Designing a minibinder against a DUF6673 domain-containing protein

The site on this DUF6673 domain-containing protein from Eubacteriales poses a problem of mixed chemistry: a binder must cover a long, largely helical stretch of hydrophobic side chains while accommodating the polar and charged groups among them. The starting minibinder has 63 residues, arranged as a helix with a loop at either end. Every structure and effect on binding described here is a computed prediction, not a measurement.

Target sequence: MAKKIELKNSDLELDIAGHVFTLNTGDPELLEKVSNFSEEAQKKAEDIGENKDYIKALKETIQFCLDTIDKILGESASKKIFEGKKVNLFDALNIINSINIEVKADMDNKFKAYSPNRAQRRSNKNKKK

Starting binder: SNALAGALDPRFVNLDAMSPEELERYMRELLLAVARTARRTKRMVRTVRKRAAGEPVVEEPDD

Each trial applies its swaps to the incumbent, the best design so far.

1. L8N/M27R ranks better than the start and becomes the incumbent. Binder Met27 lay in the helix against target Ile48, Tyr54, Ala57 and Leu58. Arginine stays against Ile48 and Tyr54 and adds hydrogen bonds to the target backbone at Ile48 and Gly49, plausibly a good use of its long stem and polar tip. In the binder's loop, Asn8 has no steady partner, while Asp16 gains a salt bridge to target Lys59. Neither swap can take sole credit.

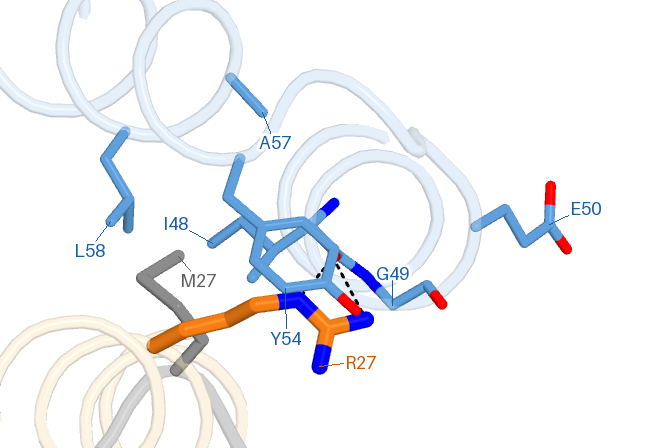
M27R beside target Ile48, Gly49 and Tyr54, with the old side chain gray, the new one orange and target residues blue. Each close-up shows one of several predicted models, with close polar atoms joined by dashes; the text counts only contacts that most of the models share.

2. R27Y/T37L/T41H scores far below the incumbent, and the complex cannot be modelled reliably. These helix swaps replace the backbone-bonding arginine and threonines that sat against target Phe37, with binder Thr41 also hydrogen bonding to target Asn100. Crowding is possible, but there are no new contacts to confirm it.

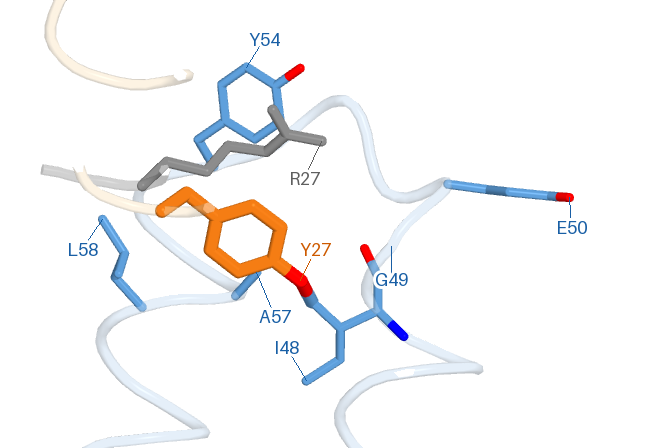
R27Y with target Ile48, Gly49 and Tyr54.

3. R27K/R51M is predicted to impair binding severely. Binder Lys27 still reaches the target backbone, now at Ile48 and Asn51. Farther along the helix, Met51 lies against target Met107, Asp108 and Phe111 but cannot form arginine's salt bridge to Asp108, and binder Val48 and Ala52 lose hold of Phe111. A loosening of this end may explain the drop.

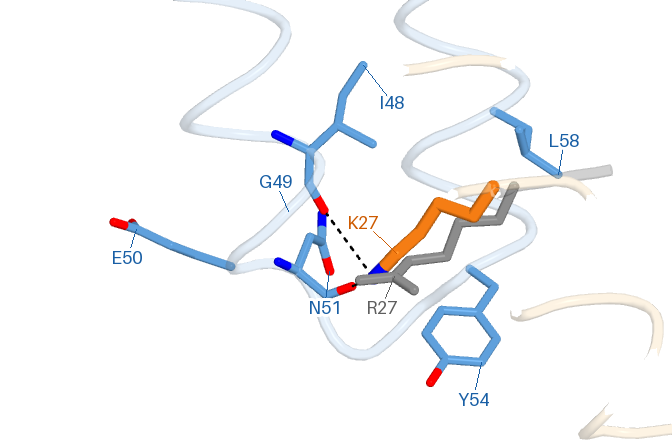
R27K near target Ile48, Asn51 and Tyr54.

4. L15P/R40Y/K42R ranks far worse. Leu15, in the binder's loop, covered target Ile55, Leu58 and Lys59; proline reaches only Leu58. Binder Val13 also loses its backbone hydrogen bond to target Val87, suggesting that the rigid ring distorts the loop. On the helix, Tyr40 picks up target Asn100 and Ile101, while Arg42 merely grazes the surface.

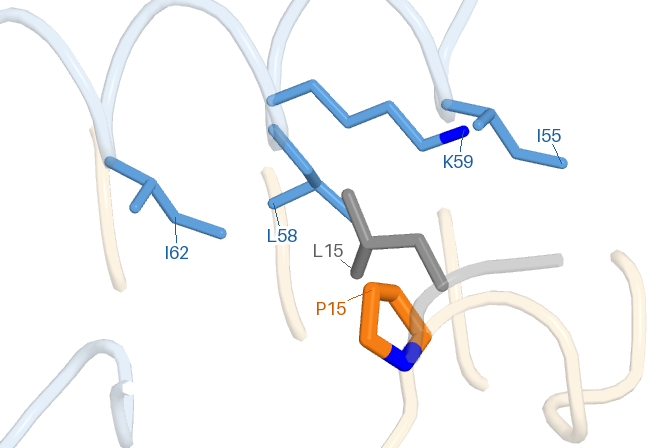
L15P with target Ile55, Leu58 and Lys59.

5. L15K/T41E is predicted to diminish binding sharply, and no dependable placement emerges. Both swaps put charge into largely nonpolar surroundings: binder Leu15 lay on target Ile55 and Leu58, and binder Thr41 on target Val34 and Phe37. The cost of stripping water from charged groups is a likely cause.

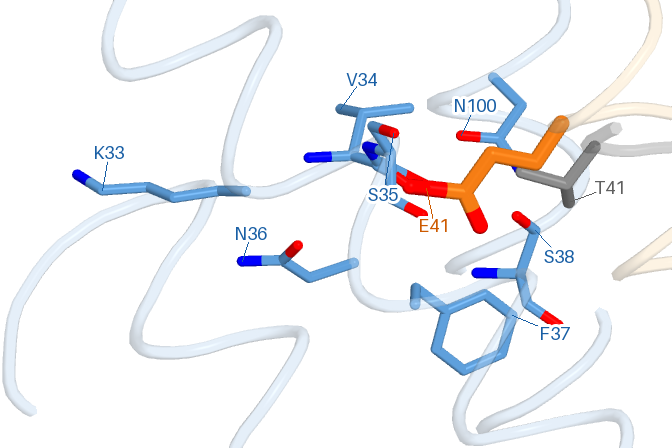
T41E among target Val34, Phe37, Ser38 and Asn100.

6. L15M/R27E scores below the incumbent. Binder Glu27 touches only target Tyr54, and its carboxylate cannot donate the hydrogen bonds that arginine made. Binder Met15 retains target Ile55 and Leu58, but its loop loses the links to Val87 and Lys59. Either region could be responsible.

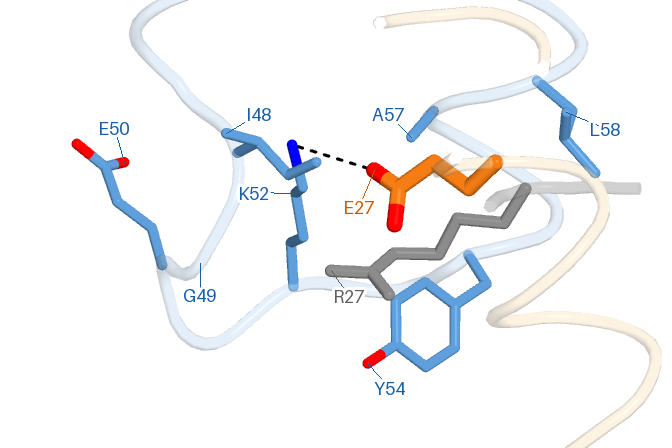
R27E beside target Ile48, Gly49 and Tyr54.

7. E24P/T37S/R49A ranks about level and is not kept. Binder Thr37 rested on target Phe37 and Leu93, whereas serine hydrogen bonds to Asn97, perhaps an even trade. Binder Glu24 had little contact to lose, and Ala49 gives up a salt bridge to target Glu32 without evident net cost.

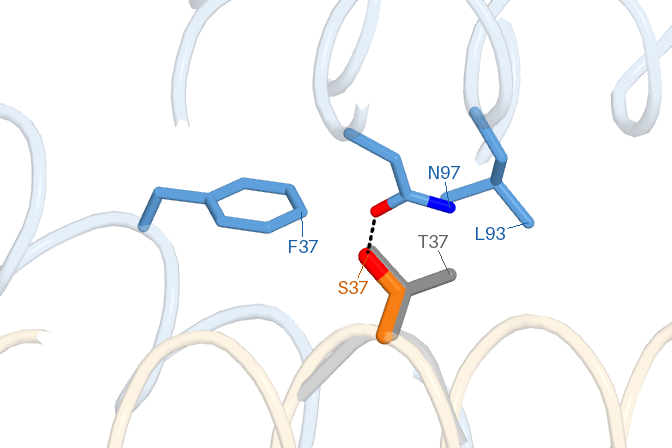
T37S with target Phe37, Leu93 and Asn97.

8. R11L/A38S/T41G leaves predicted binding essentially unchanged, so the incumbent stays. Binder Leu11 leans on target Val87 in place of a backbone hydrogen bond. In the helix, Gly41 surrenders threonine's packing and its bond to target Asn100. New links may compensate: binder Ser38 bonds to the backbone of target Ser38, and binder Lys42 pairs with target Glu39.

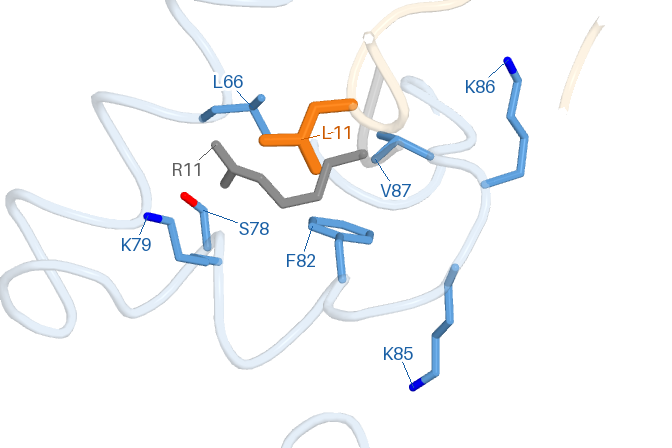
R11L near target Lys85, Lys86 and Val87.

9. L4S/E29R/A52G scores on a par with the incumbent and is set aside. Binder position 4 has no lasting contact before or after. Helix position 29 meets target Phe90 with either charge, which suggests that the side chain's carbon stem does the work. Binder Gly52 largely lets go of target Phe111.

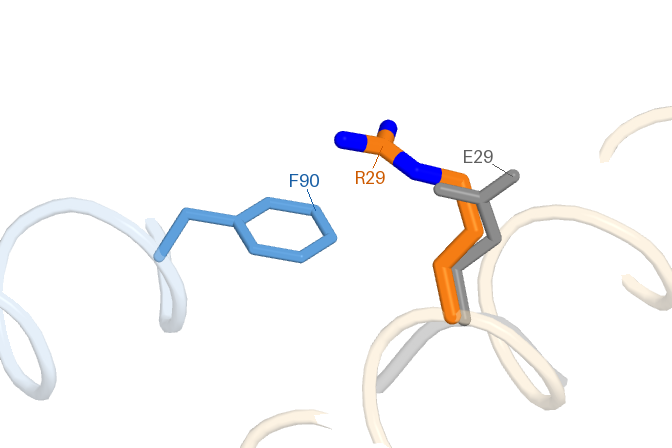
E29R beside target Phe90.

10. A3P/R40N/M44D ranks about the same and is not adopted. Binder Met44 spanned target Val34, Asn100, Val103 and Lys104, while aspartate meets only Lys104. Binder positions 3 and 40 are peripheral in both designs. The contacts do not explain why losing this much packing is tolerated.

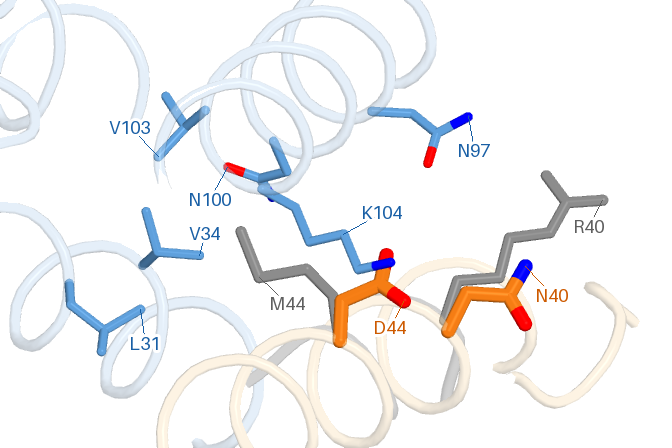
M44D and R40N with target Val34, Asn97, Asn100, Val103 and Lys104.

11. L23Y/R40H is predicted to impair binding greatly, leaving the binder's position uncertain. Binder Leu23 sat against target Ile55, whereas Arg40 only brushed target Asn97. Since position 40 accepts asparagine in trial 10, the bulky tyrosine is the likelier cause, though it is not tested alone.

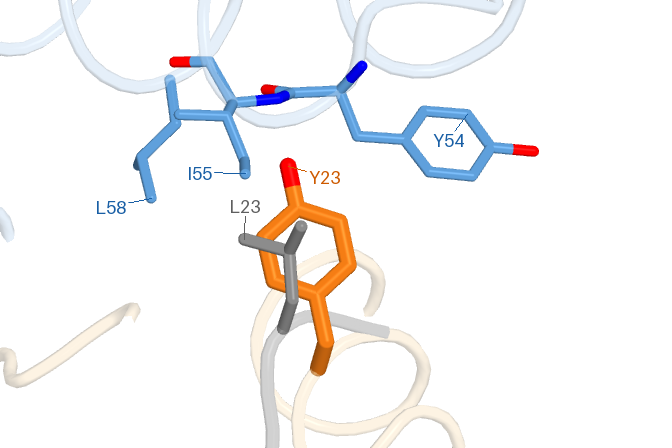
L23Y near target Tyr54, Ile55 and Leu58.

12. E29R/V34A/R49Q ranks far worse and yields no trustworthy complex. Binder Val34 fitted against target Ala41, Ala45 and Leu93, where alanine might leave a hydrophobic gap. Suspicion falls there because E29R and the removal of binder Arg49 each appear in neutral trials.

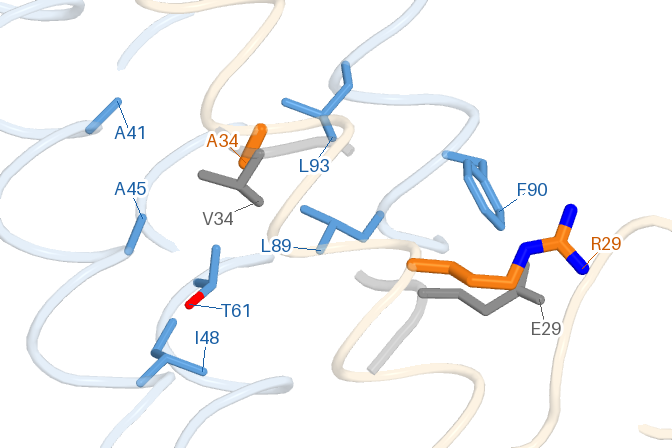
V34A and E29R with target Ala41, Ala45, Phe90 and Leu93.

13. R27Y/A38L scores far below the incumbent, with no reliable arrangement to inspect. Binder Ala38 sat close against target Ala41 and Gln42. That space accepts serine in trial 8 but may be too tight for leucine, an effect inseparable here from the loss of binder Arg27.

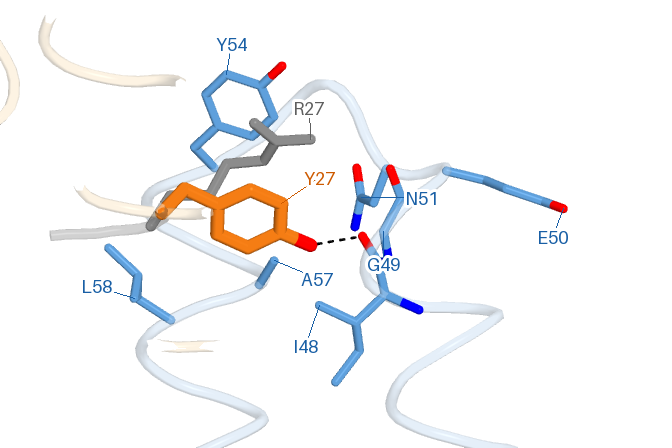
R27Y among target Ile48, Gly49, Asn51 and Tyr54.

14. E29Q/L30G/K42R is predicted to boost binding greatly, and all three swaps enter the incumbent. Binder Leu30 contacted target Ile48, Leu58, Leu89 and Phe90; glycine only skims the last two. Binder Gln29 stays on Phe90, Arg42 remains marginal, and Arg27 loses its packing against Ile48. The gains lie in the binder's loop: Asn8 hydrogen bonds to target Lys59, the Pro10 backbone bonds to target Lys86, and Phe12 meets target Val87. Removing leucine's bulk may let the loop settle, but no variant isolates that swap.

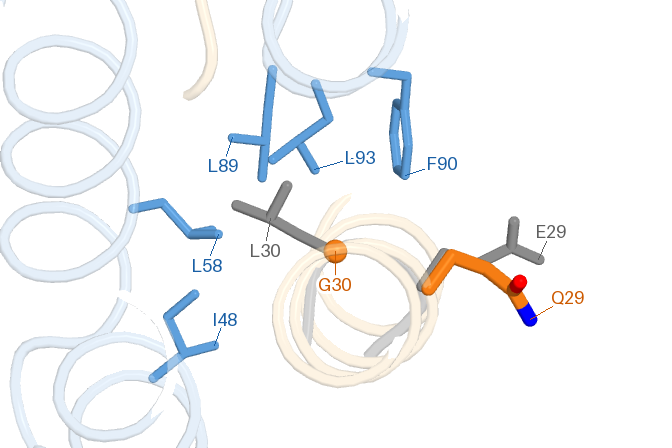
L30G and E29Q with target Ile48, Leu58, Leu89 and Phe90.

15. R27Y/V34T ranks worse than the new incumbent. Binder Tyr27 lies against target Ile48, Tyr54 and Leu58 and bonds to the Ile48 backbone, but misses Gly49. Binder Thr34 keeps target Ala41 and Ala45 yet loses Leu89 and Leu93, as might be expected when a hydroxyl replaces a methyl. The bond from binder Asn8 to target Lys59 also disappears.

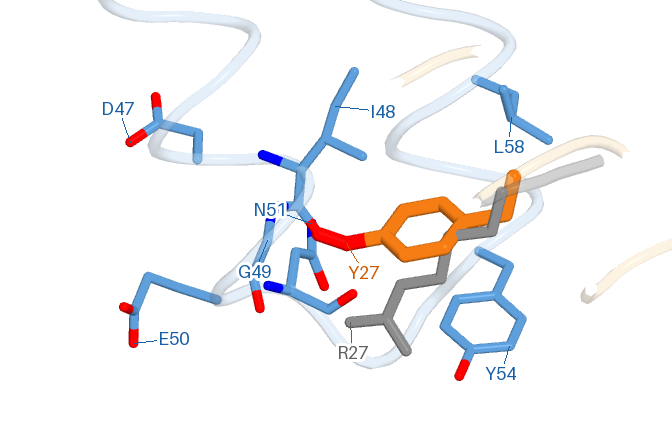
R27Y beside target Ile48, Gly49, Tyr54 and Leu58.

16. R42Y/E59R makes no appreciable difference to the ranking, and the incumbent stands. Binder position 42 still scarcely reaches target Ser38. In the binder's tail, Glu59 paired with target Lys104 but also lay near the like-charged Asp108. Arginine engages neither, so the lost attraction and relieved repulsion may cancel.

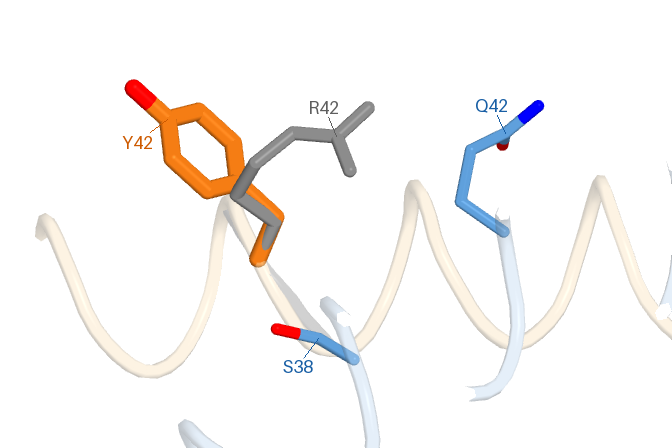
R42Y near target Ser38 and Gln42.

The best design comes from trial 14 and carries L8N/M27R/E29Q/L30G/K42R. It ranks far better than the start, and its interface is predicted with confidence.

Final binder: SNALAGANDPRFVNLDAMSPEELERYRRQGLLAVARTARRTRRMVRTVRKRAAGEPVVEEPDD

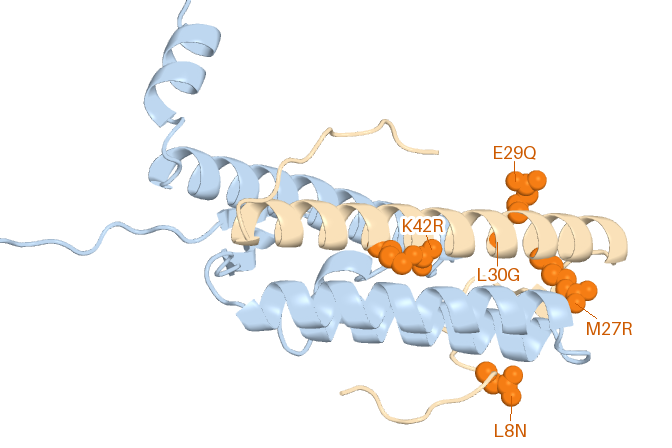
The whole final complex, with the target pale blue, the binder pale orange and side chains that differ from the start as orange spheres.

The predictions favor a helix with a compact, mostly nonpolar face. Binder Val34 sits against target Ala41, Ala45, Leu89 and Leu93, with small residues following at 37, 38 and 41. Binder Val45 and Val48 extend this face over target Leu31, and binder Leu23 and Tyr26 cover target Ile55 and Phe90, respectively. Arginine is favored at 27, for the target backbone at Ile48 and Gly49, and at 51, opposite target Asp108.

They also favor a closely engaged binder loop, with Phe12 and Leu15 on the target helix around Leu58 and Ile62, backbone pairing with target Val87, and Asn8 and Asp16 meeting target Lys59. The best design combines this loop with glycine at 30, so fuller packing on the helix is not always preferred.

Because swaps come in groups, the cautions are inferences. The predictions argue against replacing binder Arg27 or Leu15, making position 34 smaller or polar, enlarging 23 or 38, and putting bulk or charge at 41. Binder positions 4, 29, 42 and 59 appear to leave room for variation.